# Side-chain replacements in a nanobody against a CENP-V/GFA domain-containing protein

Target, a CENP-V/GFA domain-containing protein: MESLPEAHPQEDIYEGGCACGALRFRAQGVPKRVGLCHCMTCRRIHGSAFGSYAIYEHDDVEWSGATQAWLSSELGRRHFCPVCGSVAYMEYGDRSEIDMPLGAFDQTGIFEPTYELYCCRKEPWLPRGVRTEFDMDRD

Starting nanobody binder, numbered sequentially along its chain: QVQLVESGGGLVQAEGSLRLSCLVSGDTSNFRSIGWYRQAPGKQREFVARINSDGRIFYADSVRGRFTISKDNSKKTLYLQMGSLQPEDTAVYYCRLSRSERYWGQGTQVTVSS

This is the structural model for those sequences.
Amino acid sequence: MESLPEAHPQEDIYEGGCACGALRFRAQGVPKRVGLCHCMTCRRIHGSAFGSYAIYEHDDVEWSGATQAWLSSELGRRHFCPVCGSVAYMEYGDRSEIDMPLGAFDQTGIFEPTYELYCCRKEPWLPRGVRTEFDMDRD
Amino acid sequence: QVQLVESGGGLVQAEGSLRLSCLVSGDTSNFRSIGWYRQAPGKQREFVARINSDGRIFYADSVRGRFTISKDNSKKTLYLQMGSLQPEDTAVYYCRLSRSERYWGQGTQVTVSS
Repeated sequence: MESLPEAHPQEDIYEGGCACGALRFRAQGVPKRVGLCHCMTCRRIHGSAFGSYAIYEHDDVEWSGATQAWLSSELGRRHFCPVCGSVAYMEYGDRSEIDMPLGAFDQTGIFEPTYELYCCRKEPWLPRGVRTEFDMDRD
Repeated sequence: QVQLVESGGGLVQAEGSLRLSCLVSGDTSNFRSIGWYRQAPGKQREFVARINSDGRIFYADSVRGRFTISKDNSKKTLYLQMGSLQPEDTAVYYCRLSRSERYWGQGTQVTVSS
């Protein structure tokens, strides 16, 4: 009989939520990728010059609490805390991935963005050449 | 303790069909979802399809309309019926069950020749 595979170590759990605590999440493991987005929707929903996201397999993240959802495009649905207004997450219709704002994680300094999207909208005072830059969506 | 064993993979010509099976054993109480992922050489593992505990079914856009996920609770078996297969569907297919932890099978190879 073959030996069983080596036991895999327990993956780290990352937690976070909205500003008021009504929404919480547990994210299992590290994200698939971390990036910035300069598109107008991300700027407006975050009230910021850009959005920042850790992208997870949808099934690796568990949110608790009731969100309010907005179908922002054919691409996906955006969720917000109905109490404090925090941006919670974005998900796609096929529920393959879930976009987690970096600002929602309790820990800081744990994820480093490696790319930027919609750099055609990037504010000129932000540094260039630090990460892989895409003019629009990823190739 | 949960164990998952995939079967049904193999070599098939483009436009062909295969049915994958995943036999589930152990304690599945309070599961969140059960489904299929795949990994092609040199690529990240990607979501294919899943059934959530509330019965909702989700498919990756790349397989919607061609693949059908189902389960037979009496046989404790999850299925993936794959139709209209293309060379880009070539991958190792993994069964996954999510509870408090994630459980993976060992995978079954599917190779689609042009």

All structures and binding outcomes here are computed predictions, and none comes from an experiment.

## Step 1: S53Y, S100N and R102Y

Together, S53Y, S100N and R102Y sharply reduce predicted binding. The binder's R102, in CDR3, forms salt bridges with target E11 and D60, which neutral tyrosine cannot do. Binder S100 only grazes target Q28, and binder S53 has no steady partner. The lost charge is a plausible cause, but the variant cannot be placed reliably.

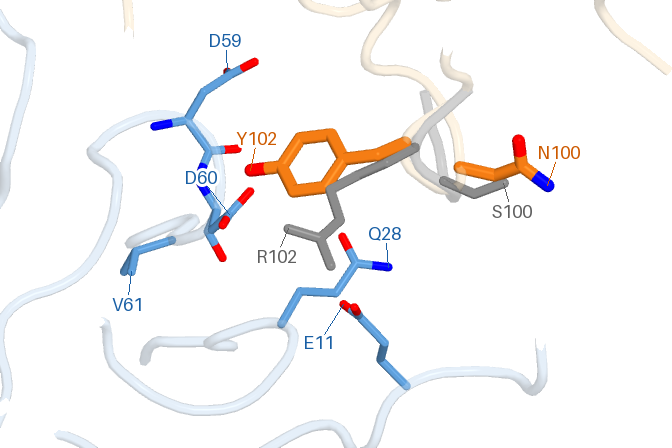
R102Y and S100N overlaid on the earlier pose, with old side chains gray, new ones orange, and target residues including E11, Q28 and D60 blue. The close-ups each come from a single predicted structure, whose polar contacts are dashed; the text goes by what most predictions agree on, which may be fewer bonds.

## Step 2: S33G and R50Y

The pair S33G and R50Y is computed to be strongly unfavorable. Binder S33, in CDR1, hydrogen-bonds to target D59, while binder R50, in CDR2, lies against target R95 and bonds to its backbone. Glycine lacks the hydroxyl and tyrosine the guanidinium group, so both bonds may be lost. No dependable pose emerges.

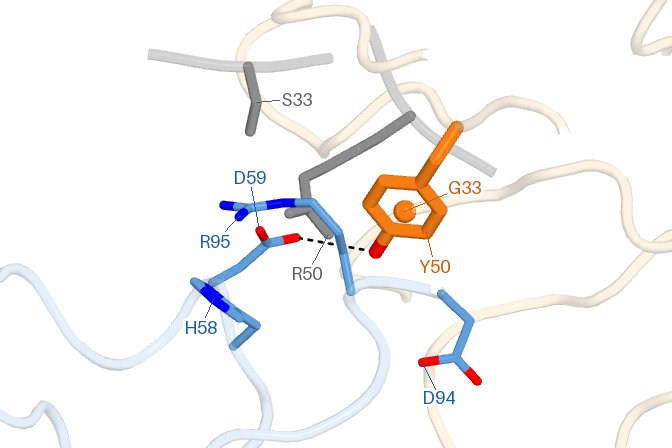
R50Y and S33G beside target H58, D59, D94 and R95.

## Step 3: S98T and R102K

With S98T and R102K, predicted binding is greatly improved. In the binder's CDR3, T98 keeps serine's hydrogen bond to target D59 and adds packing there, presumably through its extra methyl group. Binder K102 preserves the salt bridges to target E11 and D60 and also rests against target Q28. Neither can be credited alone, and both enter the working design.

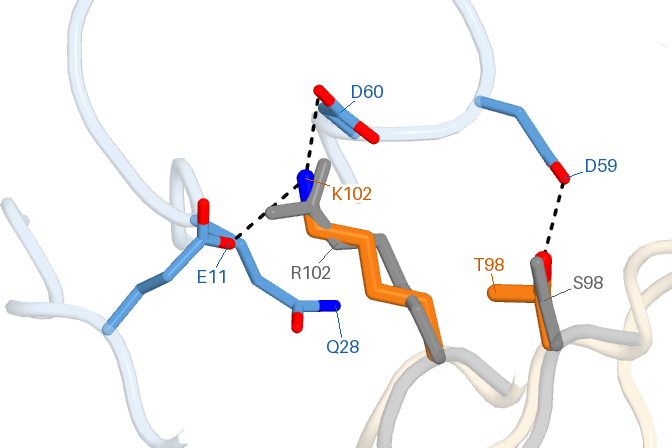
R102K and S98T with target E11, Q28, D59 and D60.

## Step 4: R50N, T98K and E101R

R50N, T98K and E101R are expected to hurt badly. Binder R50 and T98 both sit against target D59, and binder E101 hydrogen-bonds to target Q10. The variant has no trustworthy placement. Although lysine complements aspartate in charge, it may be too long here, while asparagine may be too short to replace arginine.

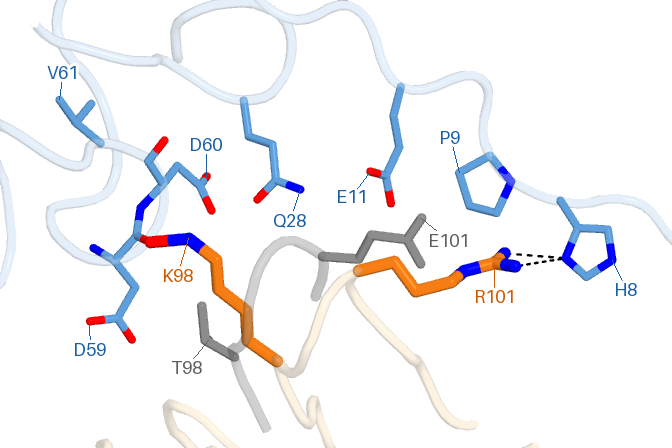
T98K and E101R near target E11, Q28, D59 and D60.

## Step 5: S100N and K102A

Predicted binding is much reduced by S100N and K102A. Binder S100 merely brushes target R26 and Q28, whereas binder K102 pairs with target E11 and D60. Alanine offers neither charge nor reach, making it the likelier cause, though the new contacts cannot be modelled with confidence.

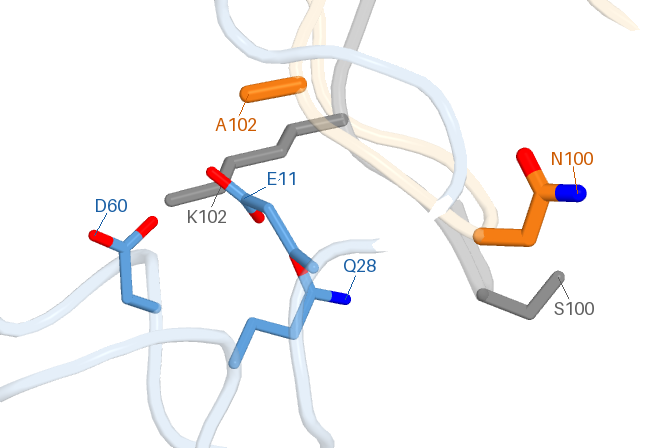
K102A and S100N beside target E11, Q28 and D60.

## Step 6: F58Y, Y59A and R99K

The combination F58Y, Y59A and R99K is computed to be favorable. Binder Y58, in CDR2, lies against the target's loop residues D94 and R95, as phenylalanine does. Binder positions 59 and 99 still only skim target D94 and Q28, respectively. These contacts do not explain the gain. All three replacements join the working design.

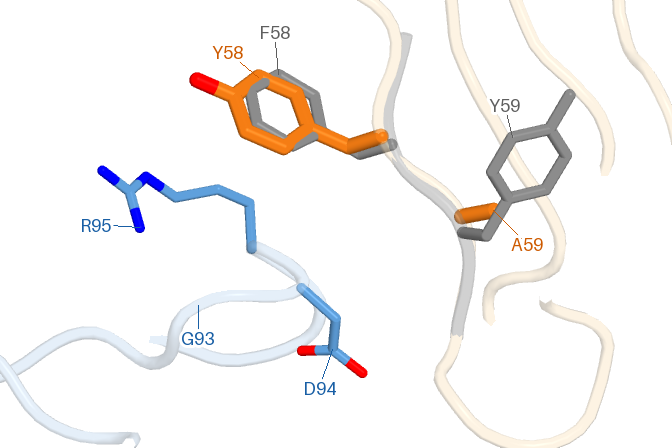
F58Y and Y59A with target G93, D94 and R95.

## Step 7: T98H and K102V

Introducing T98H and K102V is expected to hurt severely. Histidine may crowd target D59, which the binder's small T98 both touches and hydrogen-bonds. Valine cannot reproduce lysine's salt bridges to target E11 and D60. Either could account for the lack of a settled pose.

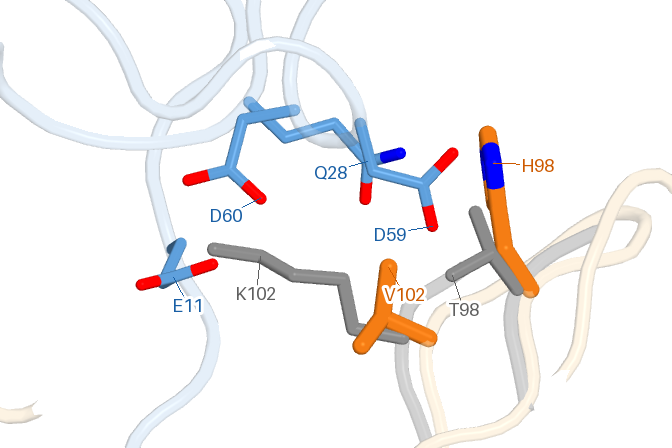
T98H and K102V overlaid on the earlier pose, near target E11, Q28, D59 and D60.

## Step 8: R50K, R96S and K102R

R50K, R96S and K102R greatly reduce predicted binding. The binder's R96, in CDR3, forms salt bridges with D59 and D60 on a target helix and also bonds to the D59 backbone. Serine is short and neutral, while the other replacements conserve charge. Suspicion therefore falls on R96S, although the variant's geometry is uncertain.

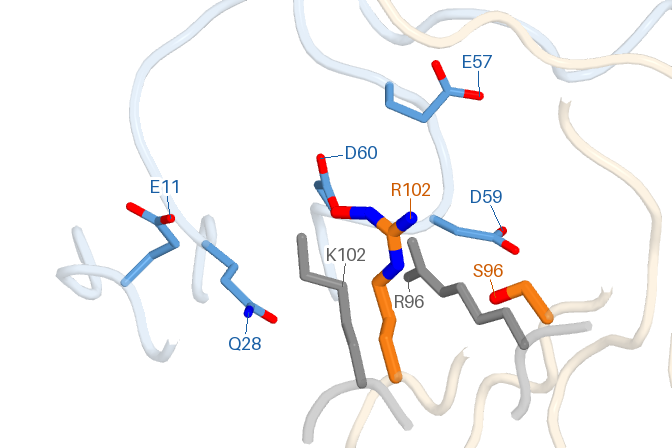
K102R and R96S with target E11, E57, D59 and D60.

## Step 9: R32I, S33G and T98S

As a set, R32I, S33G and T98S are computed to be highly unfavorable. In the working design, CDR1 residue R32 pairs with target E62 and bonds to the backbone of target D59, which binder S33 and T98 also engage. Isoleucine and glycine offer no polar side chains, which may be why no convincing complex appears.

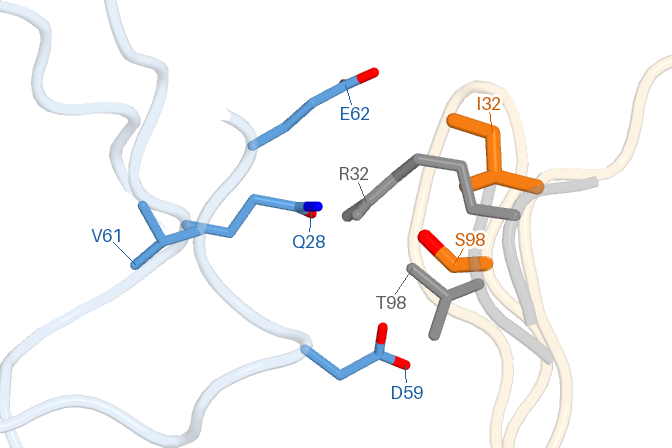
R32I and T98S overlaid on the earlier pose, beside target Q28, D59, V61 and E62.

## Step 10: R50Y and Y58W

After R50Y and Y58W, predicted binding is steeply reduced. Binder R50 spans target D59 and the R95 backbone, and binder Y58 covers target D94 and R95. Bulkier rings may fit poorly, but there is no reliable pose to inspect. R50Y also accompanies the loss in step 2, without being isolated in either.

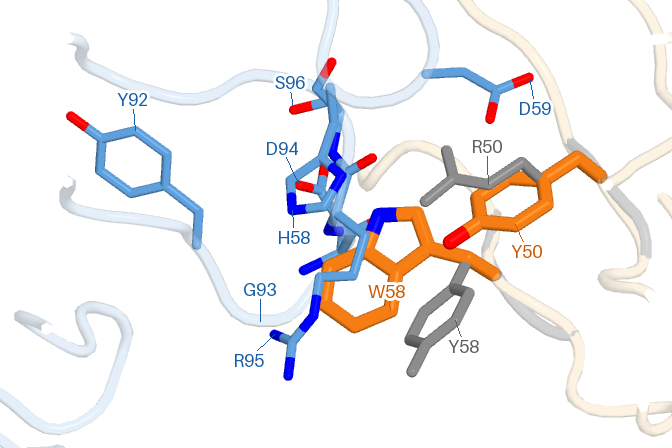
R50Y and Y58W overlaid on the earlier pose, near target D59, D94, R95 and S96.

## Step 11: T98I and E101Q

T98I with E101Q is expected to hurt. Binder I98 still touches target D59 but has no hydroxyl to bond with it, and binder R96 loses its packing and backbone bond there. Binder Q101 remains peripheral. New contacts, from binder R32 to target Q28 and binder Y37 to target E57 and D59, apparently do not compensate.

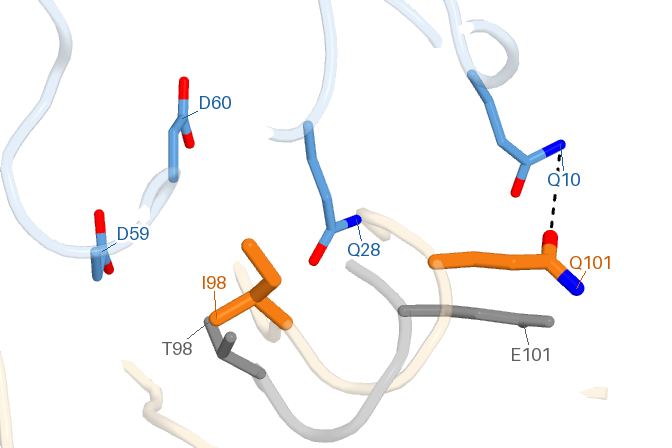
T98I and E101Q with target Q10, Q28, D59 and D60.

## Step 12: T98I and S100A

Pairing T98I with S100A is computed to be very unfavorable. Binder positions 96 and 98 lose the same hydrogen bonds to target D59 as in step 11. The backbone bond from binder S100 to target R26 also disappears, and binder R50 approaches the like-charged target R95. These changes seem to outweigh gains such as a bond from binder K102 to the target's Q28 backbone.

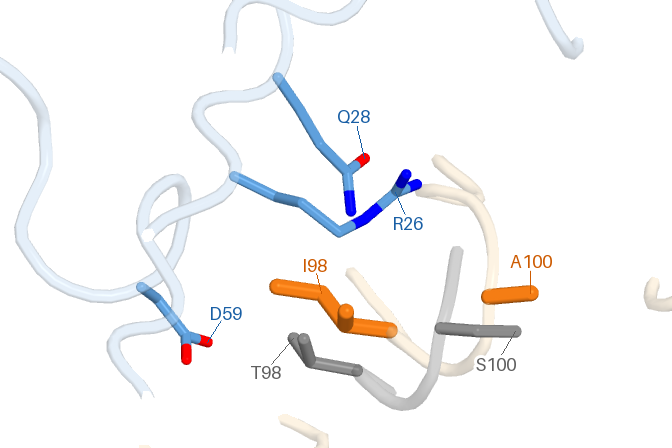
T98I and S100A beside target R26, Q28 and D59.

## Step 13: R96L, S100A and K102R

R96L, S100A and K102R are expected to hurt greatly. Leucine leaves target D59 and D60 without the positive charge of binder R96, and the nanobody finds no clear orientation. Read with step 8, this suggests that arginine matters at binder position 96, although both variants also carry K102R.

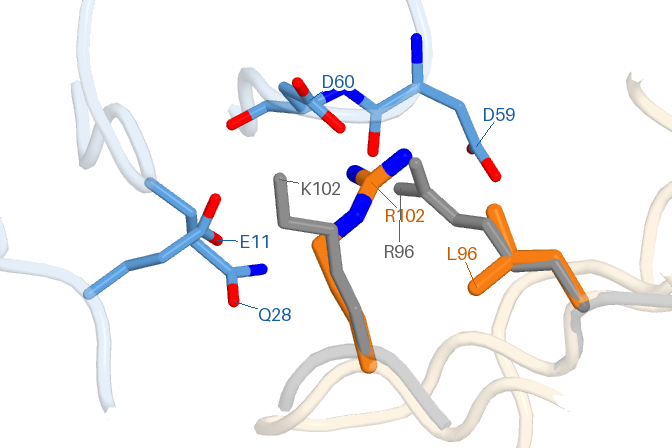
K102R and R96L overlaid on the earlier pose, with target E11, Q28, D59 and D60.

## Step 14: R32N and Y58D

Predicted binding is reduced with R32N and Y58D. Binder N32 hydrogen-bonds to target E62 but gives up arginine's salt bridge and its bond to the target's D59 backbone. Binder D58 gains a salt bridge with target R95 yet stops packing against target D94, while binder R50 and R56 now sit near that same positive R95. A new ion pair does not guarantee a net gain.

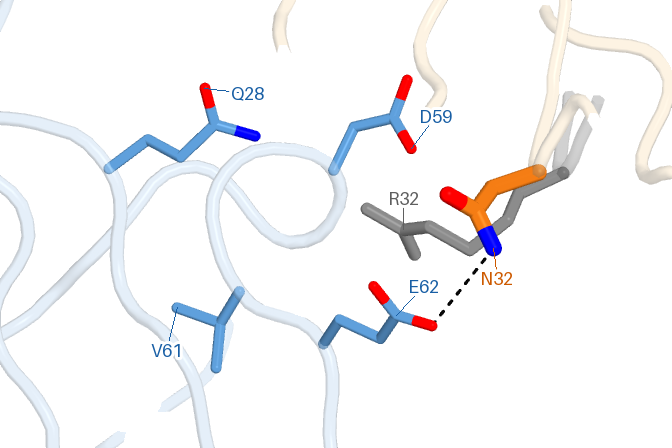
R32N near target Q28, D59, V61 and E62.

## Step 15: Y58N and T98S

The replacements Y58N and T98S are computed to be unfavorable. Binder N58 rests against target R95 but no longer D94. Binder S98 retains the hydrogen bond to target D59 without threonine's packing. Both smaller side chains give up close contact, a reasonable explanation for the decline.

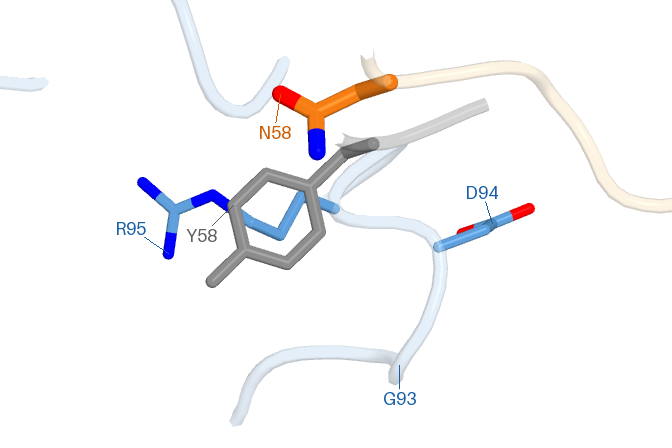
Y58N beside target G93, D94 and R95.

## Step 16: Y58S and K102R

Y58S and K102R leave predicted binding heavily reduced. Binder S58 scarcely reaches target D94 and loses R95, and binder R50 no longer lies against target D59. Binder R102 keeps lysine's contacts, so the missing ring is the more visible explanation, though arginine may contribute.

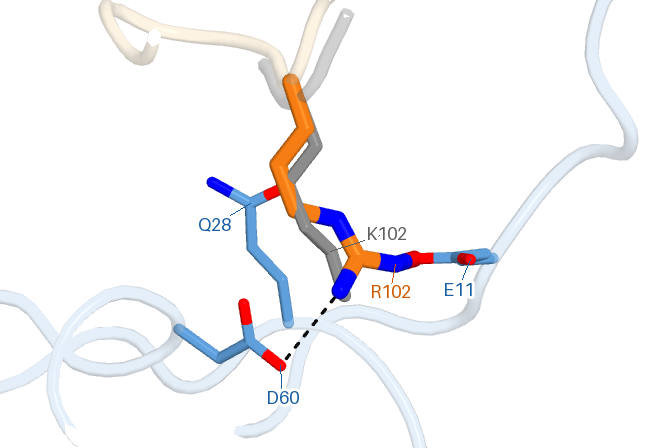
K102R with target E11, Q28 and D60.

## Step 17: Y58R, T98S and K102R

Combining Y58R, T98S and K102R is computed to be strongly unfavorable. This reverses step 3 and swaps the ring covering target D94 and R95 for a positive side chain that R95 could repel. With the pose unresolved, that remains an inference.

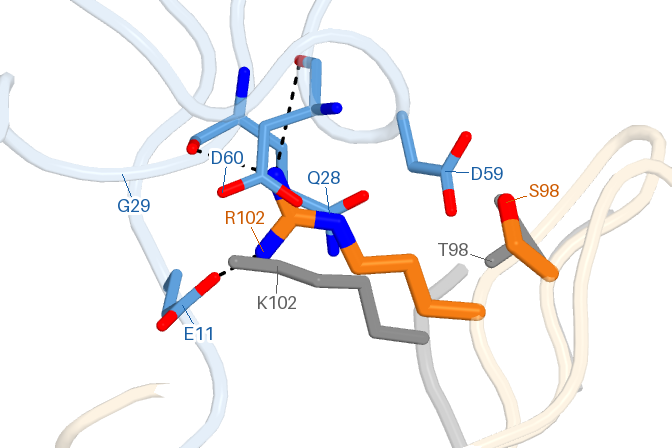
K102R and T98S near target E11, Q28, D59 and D60.

## The final design and what the target wants

The best design is the working design from step 6, carrying F58Y, Y59A, S98T, R99K and R102K. Its predicted binding is greatly improved over the start, and its interface is modelled with moderate confidence.

Final sequence: QVQLVESGGGLVQAEGSLRLSCLVSGDTSNFRSIGWYRQAPGKQREFVARINSDGRIYAADSVRGRFTISKDNSKKTLYLQMGSLQPEDTAVYYCRLTKSEKYWGQGTQVTVSS

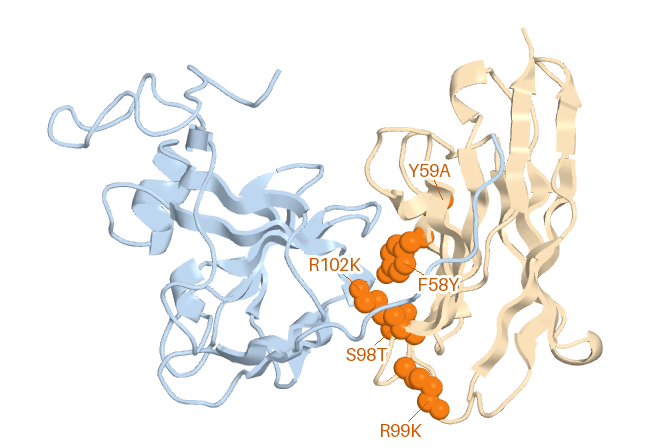
The whole final complex, with the target pale blue, the binder pale orange and side chains that differ from the start as orange spheres.

The predictions favor long, positive side chains facing the target's acidic patch: binder R96 for target D59 and D60, binder K102 for target E11 and D60, and binder R32 for target E62. Beside target D59 they favor small hydroxyl-bearing residues, the binder's S33 and T98, with threonine supplying packing as well as a hydrogen bond.

Along the target's D94 to S96 loop, they favor tyrosine at binder position 58 and arginine at 50. The binder's framework residues F47 and D61 also contact this loop but are never varied. Elsewhere, binder S100 contributes a backbone bond to target R26.

The predictions disfavor removing the binder's charge at 32, 50, 96 or 102, putting larger side chains without a hydroxyl at 98, and exchanging Y58 for a small, charged or bulkier residue. Because every step combines replacements, these preferences are inferred from patterns across variants.